Biochemist: Which surface of the target, an EfeO-type cupredoxin-like domain-containing protein from Euryarchaeota, does this nanobody cover? Here are the sequences, numbered sequentially rather than by an antibody scheme.

Target: MTPDTAAAQAARSVTINIVAVDMAFDTDTITVPAGAEVTINLDNQDDSVPHNVSFYTDSSAARAIFIGDLITGPDKVTQTFTAPAEPGTYFFQCDVHPFMSGAFIVE

Starting nanobody: QVQLQESGGGLVQPGGSLRLSCAASGSFSRLDAMGWYRQAPGKQRELVAAISDNGYTGYADSVKGRFTISRDNAKNTVYLQMNSLKPEDTAVYYCTAITSSEDERYWGQGTQVTVSS

The predicted pose of the binder on its target:
Amino acid sequence: MTPDTAAAQAARSVTINIVAVDMAFDTDTITVPAGAEVTINLDNQDDSVPHNVSFYTDSSAARAIFIGDLITGPDKVTQTFTAPAEPGTYFFQCDVHPFMSGAFIVE
Amino acid sequence: QVQLQESGGGLVQPGGSLRLSCAASGSFSRLDAMGWYRQAPGKQRELVAAISDNGYTGYADSVKGRFTISRDNAKNTVYLQMNSLKPEDTAVYYCTAITSSEDERYWGQGTQVTVSS
Repeated sequence: MTPDTAAAQAARSVTINIVAVDMAFDTDTITVPAGAEVTINLDNQDDSVPHNVSFYTDSSAARAIFIGDLITGPDKVTQTFTAPAEPGTYFFQCDVHPFMSGAFIVE
Repeated sequence: QVQLQESGGGLVQPGGSLRLSCAASGSFSRLDAMGWYRQAPGKQRELVAAISDNGYTGYADSVKGRFTISRDNAKNTVYLQMNSLKPEDTAVYYCTAITSSEDERYWGQGTQVTVSS
């Protein structure tokens, strides 16, 4: 371990498993450490329906954090991105389905 | 990079119809989804409709049954047919597109739709 604990924590990794089924995500909240390397495992169980999980600063979608791949169910995808360095409440959604969304909490 | 150009906005009476178009141009391999958001005065921008590259569509409840989204992949163009327009549909309508290969969402400059007597 180096004496720089902040640098070690900036290299933290977290894995989030999320399921899309019946036009809904199985959670309304995703929580990760600030600056973490986030691995998203999306399991799309909706036959012939495309879903993704994308992350934005708020529900307007004006500022993207990460745009997830659209996959047509049944299918799975694993993707990785870096969480914001600034703690706060952000937003995640499926880009093709209004109201499939939730809070992306960075702490 | 993707540029999006909307057209077709305007002033229309309640119960009327408008058709919005949005053409994508620039350097891209594939647009995975295209769609429309809108922003009414004093409100936050909201998703209206989206269409995937394989033709699956999604609509906000407030427009379902009145609006139809379609796309012409050969022209990289998305359309929004808006029927039975209400004053509540008054907003700036923004075309949007996403690319998985570029990890980006693109926006047009917006086109005004006004539904008024």

Structural biologist: It covers the target's strand residues V49, P50, Y56, F66, I67 and Q93, and loop stretches S60–A62, G68–L70 and D95–F99. All structures and outcomes here are computed, with each effect judged by comparing predicted interfaces rather than by measurement.

Biochemist: Each round alters the parent sequence, the best nanobody so far. How do Y56R and G58N, both in CDR2, fare?

Structural biologist: They rank worse. The binder's Y56 lies against target V49, P50 and H97, whereas arginine keeps only V49. N58 reaches target H97, P98 and F99, more than glycine does, but perhaps cannot make up for the missing ring.

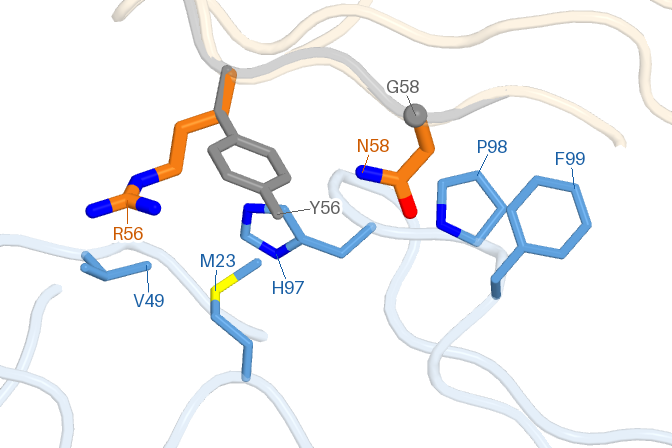
Y56R and G58N near target V49 and H97–F99, with old side chains gray, new ones orange and target residues blue. Each close-up shows one of several predicted models, with close polar atoms joined by dashes; only those that persist from model to model count as bonds in the text.

Biochemist: What about N54H in CDR2 with R105P in CDR3?

Structural biologist: That ranks far worse, with no reliable pose. Binder N54 only grazes target P50 and T72, but R105 hydrogen-bonds to the target's Y56 and forms a salt bridge with its D95. Proline can do neither, making it the likelier culprit.

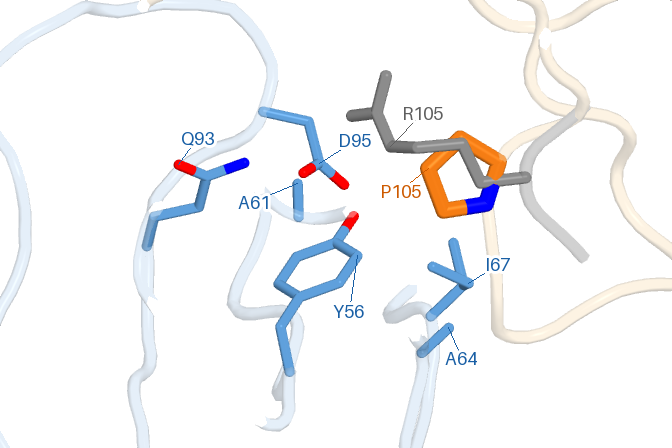
R105P near target Y56 and D95, overlaid on the parent's pose.

Biochemist: And S52T in CDR2 with S100A in CDR3?

Structural biologist: The modelled interface improves, and this becomes the parent sequence. The serines rest on target P50 and D69 respectively; T52 brushes P50, L70 and V96, and A100 skims I67–D69. Binder Y56 gains a hydrogen bond to target H97, and framework W107 one to the target's A62 backbone, so the benefit may be indirect.

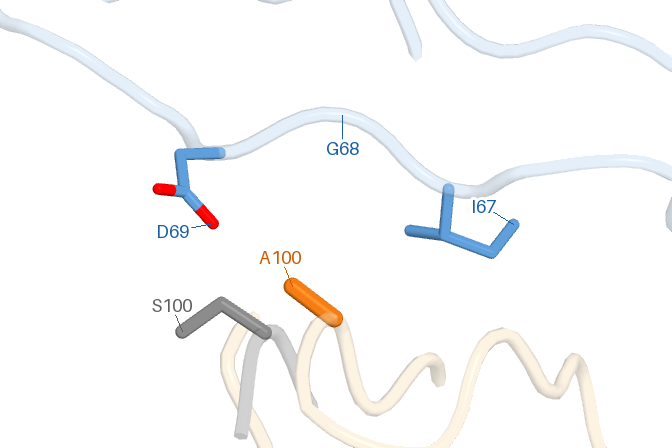
S100A beside target I67, G68 and D69.

Biochemist: How about Y59V in CDR2 and I98N in CDR3?

Structural biologist: They rank far worse. Binder I98 sits against target I67 and D95, while asparagine merely grazes P98; valine loses Y59's faint touch on P98. The pose shifts, and binder D103 lets go of target F66 and I67. A polar group may suit the spot beside greasy I67 poorly.

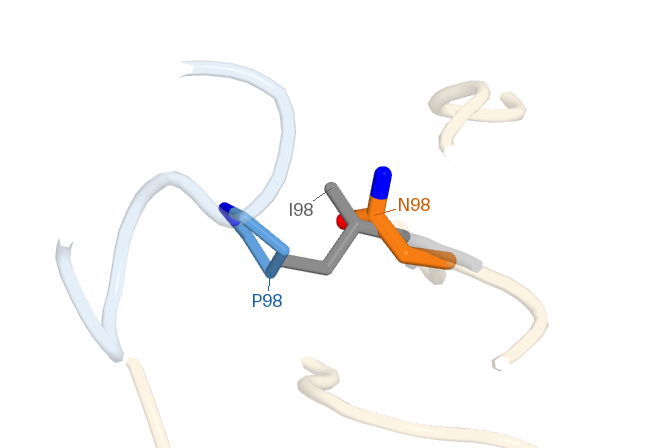
I98N near target P98, with the parent overlaid on the new pose.

Biochemist: What comes of T52E with D103W in CDR3?

Structural biologist: The modelled interface deteriorates. E52 trades threonine's light contacts for a hydrogen bond to target H97. Tryptophan leans on target I67 but gives up aspartate's bond to that backbone and its contact with F66. The pose moves, and framework Y37 loses its bond to target Q93.

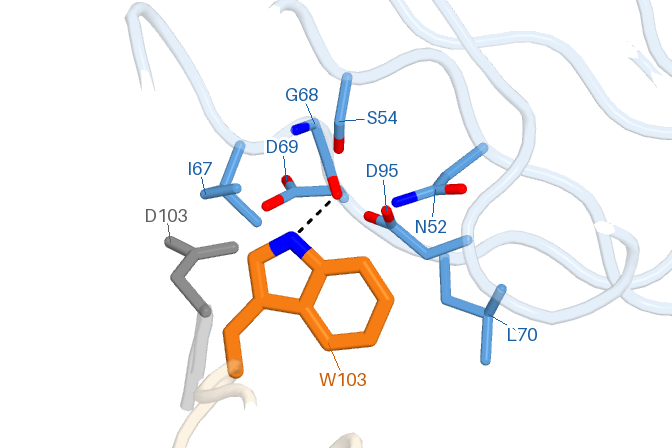
D103W near target I67–L70, with the parent overlaid on the new pose.

Biochemist: And T99S with A100I, both in CDR3?

Structural biologist: This pair ranks worse. S99 loses threonine's slight contact with target I67, while I100 presses on D69, L70 and D95, which alanine hardly reaches. Binder Y56 slips off target V49, and Y37 loses its bond to Q93, so the extra bulk may disturb the fit elsewhere.

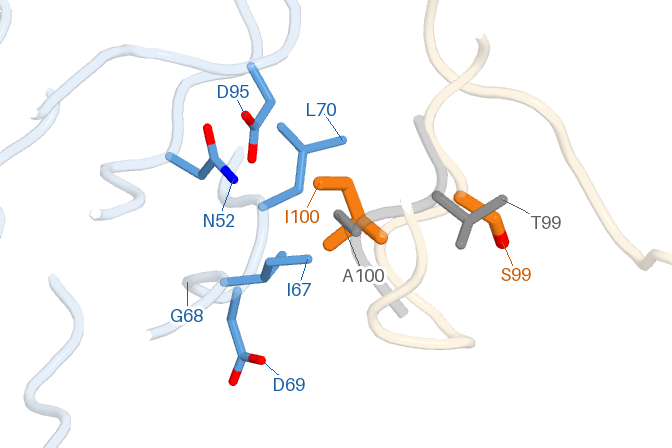
A100I and T99S near target I67–L70 and D95, with the parent overlaid on the new pose.

Biochemist: Where do A100N and R105W land?

Structural biologist: They rank far worse, and no dependable pose emerges. Asparagine enlarges a lightly touching alanine. Tryptophan removes the positive charge facing target D95, which I suspect matters more.

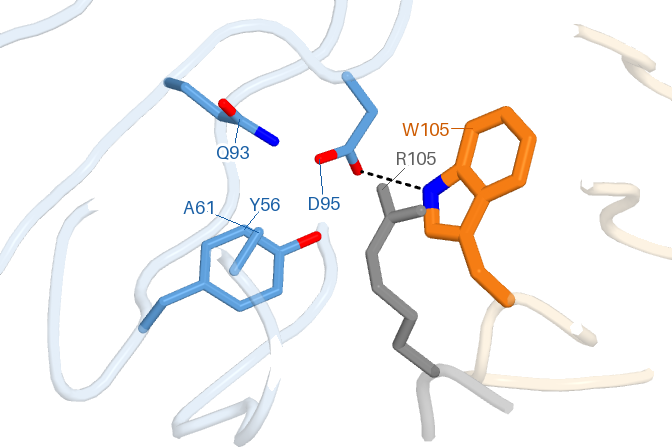
R105W among target Y56, A61, Q93 and D95.

Biochemist: What happens with Y56N and I98R?

Structural biologist: The modelled interface deteriorates sharply, leaving the placement uncertain. Asparagine lacks the ring that covers target V49, P50 and H97, and arginine puts a long, charged chain where isoleucine meets target I67. Either could be responsible.

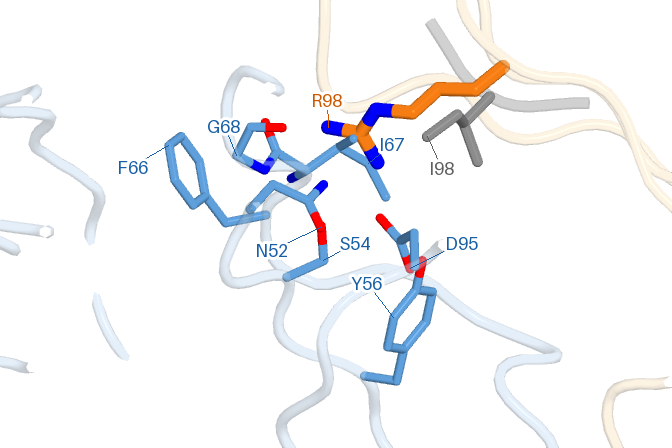
I98R near target I67 and D95, overlaid on the parent's pose.

Biochemist: And T52F with Y56M?

Structural biologist: Far worse is how they rank, with no trustworthy pose. Methionine cannot reproduce tyrosine's hydroxyl bond to target H97, and phenylalanine may crowd the space by target P50 and L70 that threonine just brushes.

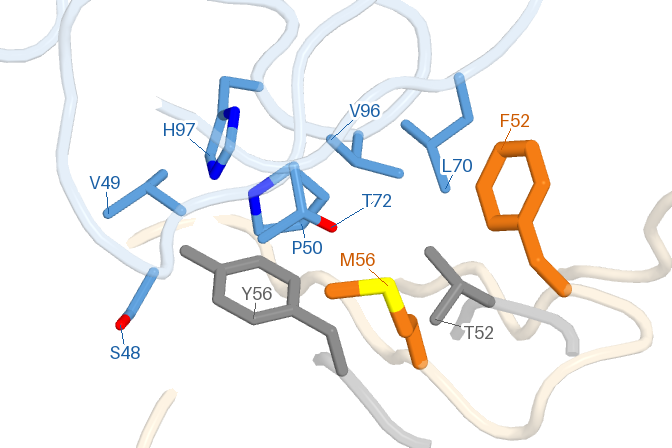
Y56M and T52F near target V49, P50, L70 and H97.

Biochemist: What of D32S in CDR1 with A100S?

Structural biologist: The ranking is essentially unchanged, so the parent sequence stays. Binder position 32 grazes target L70 either way. The restored S100 fits closer to target I67 and D69 than alanine and hydrogen-bonds to D69, but framework D61 loses target F99, possibly offsetting that.

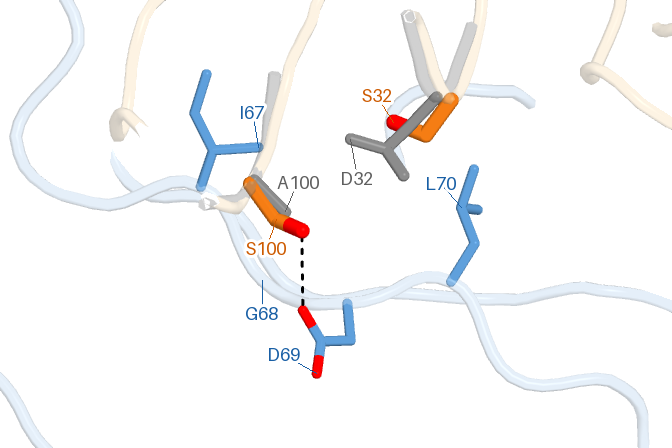
A100S and D32S beside target I67–L70.

Biochemist: How do Y56F and R105Y do?

Structural biologist: They rank far worse, without a credible pose. Phenylalanine lacks the hydroxyl for target H97, and tyrosine cannot form a salt bridge with target D95, so two polar links go at once.

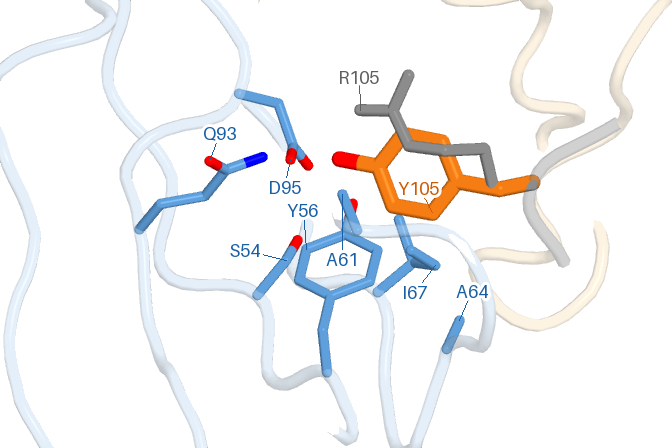
R105Y near target Y56 and D95, overlaid on the parent's pose.

Biochemist: And Y56F paired with D32L?

Structural biologist: The modelled interface deteriorates greatly. L32 grazes target L70 just as aspartate does. F56 keeps target V49 and P50 but loses H97 entirely, and binder D103 releases F66 and I67. That points toward the hydroxyl, though D32L could contribute.

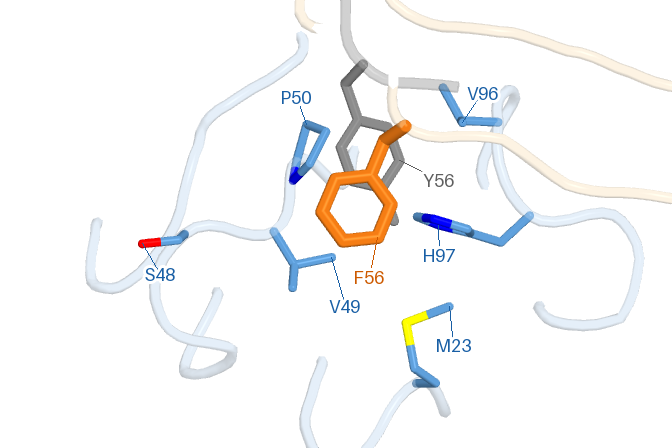
Y56F beside target V49, P50 and H97.

Biochemist: What about T52M with Y56L?

Structural biologist: These rank far worse, with no convincing placement. Leucine offers target V49 and P50 a greasy surface but has no hydrogen bond for H97, and methionine may be too long for threonine's spot.

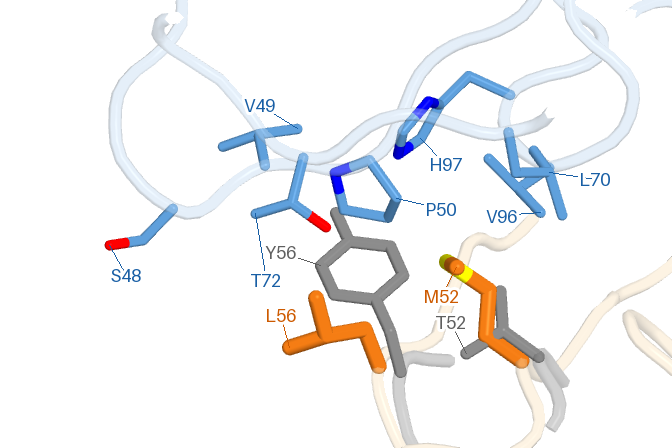
Y56L and T52M near target V49, P50, L70 and H97.

Biochemist: How does G58Y with I98V turn out?

Structural biologist: It ranks better and is the new parent sequence. Glycine scarcely reaches target V96, whereas Y58 lies across V96, H97 and F99, plausibly covering exposed nonpolar surface. V98 stays hydrophobic but touches target I67 and D95 more lightly than isoleucine. Binder Y56 gains target V96 and W107 bonds to the A61 backbone, although Y37's bond to Q93 goes. Neither swap can take sole credit.

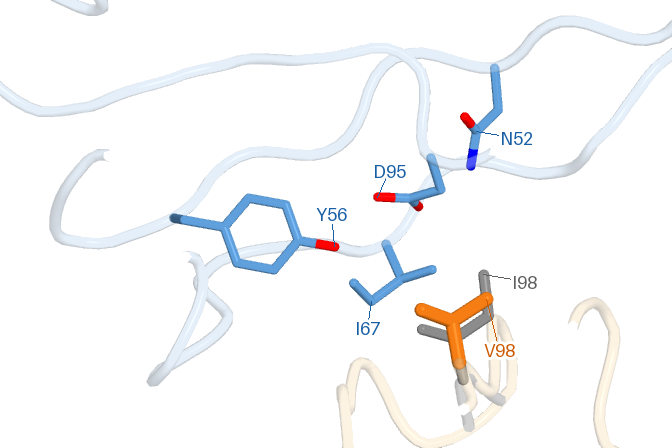
I98V near target Y56, I67 and D95.

Biochemist: And A33S in CDR1 with T99I?

Structural biologist: The modelled interface deteriorates. Binder position 33 grazes target L70 before and after, and I99 loses only threonine's faint contact with target I67. The contacts don't really explain this one.

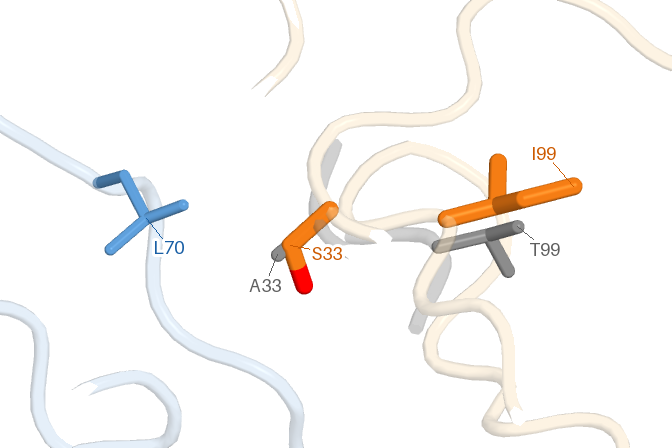
A33S and T99I, with target L70.

Biochemist: What follows from T52W and Y56H?

Structural biologist: They rank far worse, and the pose is unreliable. Histidine is aromatic and polar, but probably too short to match tyrosine's reach across target V49, P50, V96 and H97. Tryptophan also adds considerable bulk where threonine makes only glancing contact.

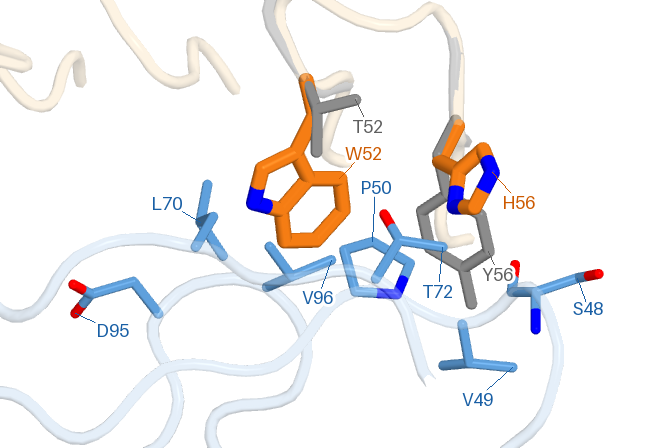
Y56H and T52W near target V49, P50 and V96, overlaid on the parent's pose.

Biochemist: And T99S with D103N?

Structural biologist: The modelled interface improves, so both are kept. S99 brushes target I67 as threonine does. N103 retains target F66 and hydrogen-bonds to the backbone of both I65 and I67, where aspartate reaches only I67's. An amide can donate as well as accept hydrogen bonds, which may explain the gain, though the swaps come together. Binder A100 also settles onto target D69.

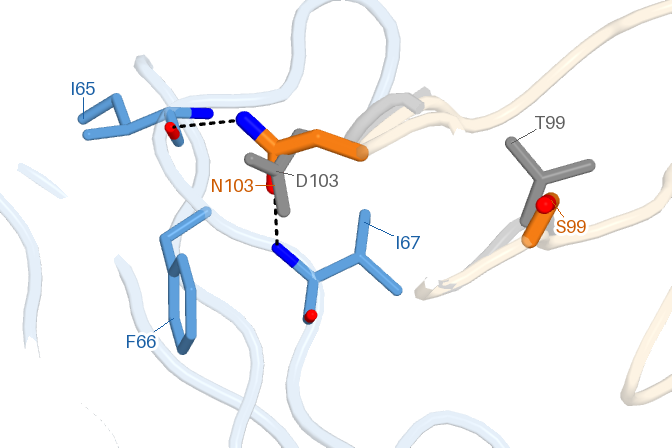
D103N and T99S beside target I65, F66 and I67.

Biochemist: Which design is best overall?

Structural biologist: This last one, carrying S52T, G58Y, I98V, T99S, S100A and D103N. It ranks far better than the start, and its predicted interface is confident.

Final nanobody: QVQLQESGGGLVQPGGSLRLSCAASGSFSRLDAMGWYRQAPGKQRELVAAITDNGYTYYADSVKGRFTISRDNAKNTVYLQMNSLKPEDTAVYYCTAVSASENERYWGQGTQVTVSS

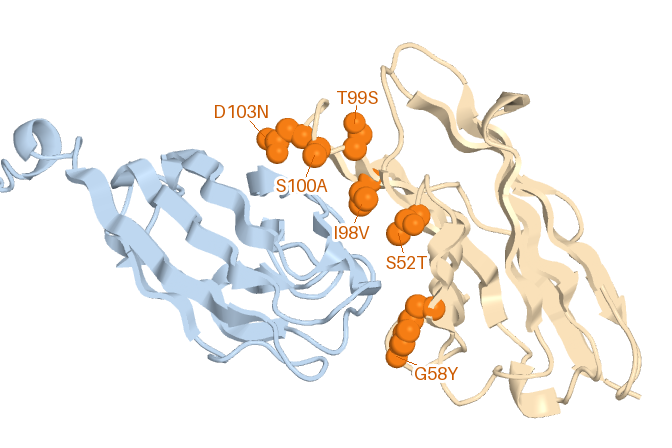
The final complex, with the target pale blue, the binder pale orange and side chains differing from the start as orange spheres.

Biochemist: So what does this target want from a binder?

Structural biologist: The predictions favor two CDR2 tyrosines: binder Y56 over target V49, P50 and V96, hydrogen-bonded to H97, and Y58 across V96, H97 and F99. In CDR3, they favor R105, pairing with target D95 and bonding to the target's Y56, and an amide at 103 facing the backbone of target I65 and I67. Framework L47 rests on target P98, and W107 on A61 and A62.

Around these, the better-ranked binders have a modest hydrophobic side chain at 98 and small ones at 52, 99 and 100. The predictions disfavor replacing binder Y56 or R105, putting polar or charged groups at 98, and adding bulk at 52, 100 or 103. Since every swap comes with a partner, these preferences are inferences from paired changes.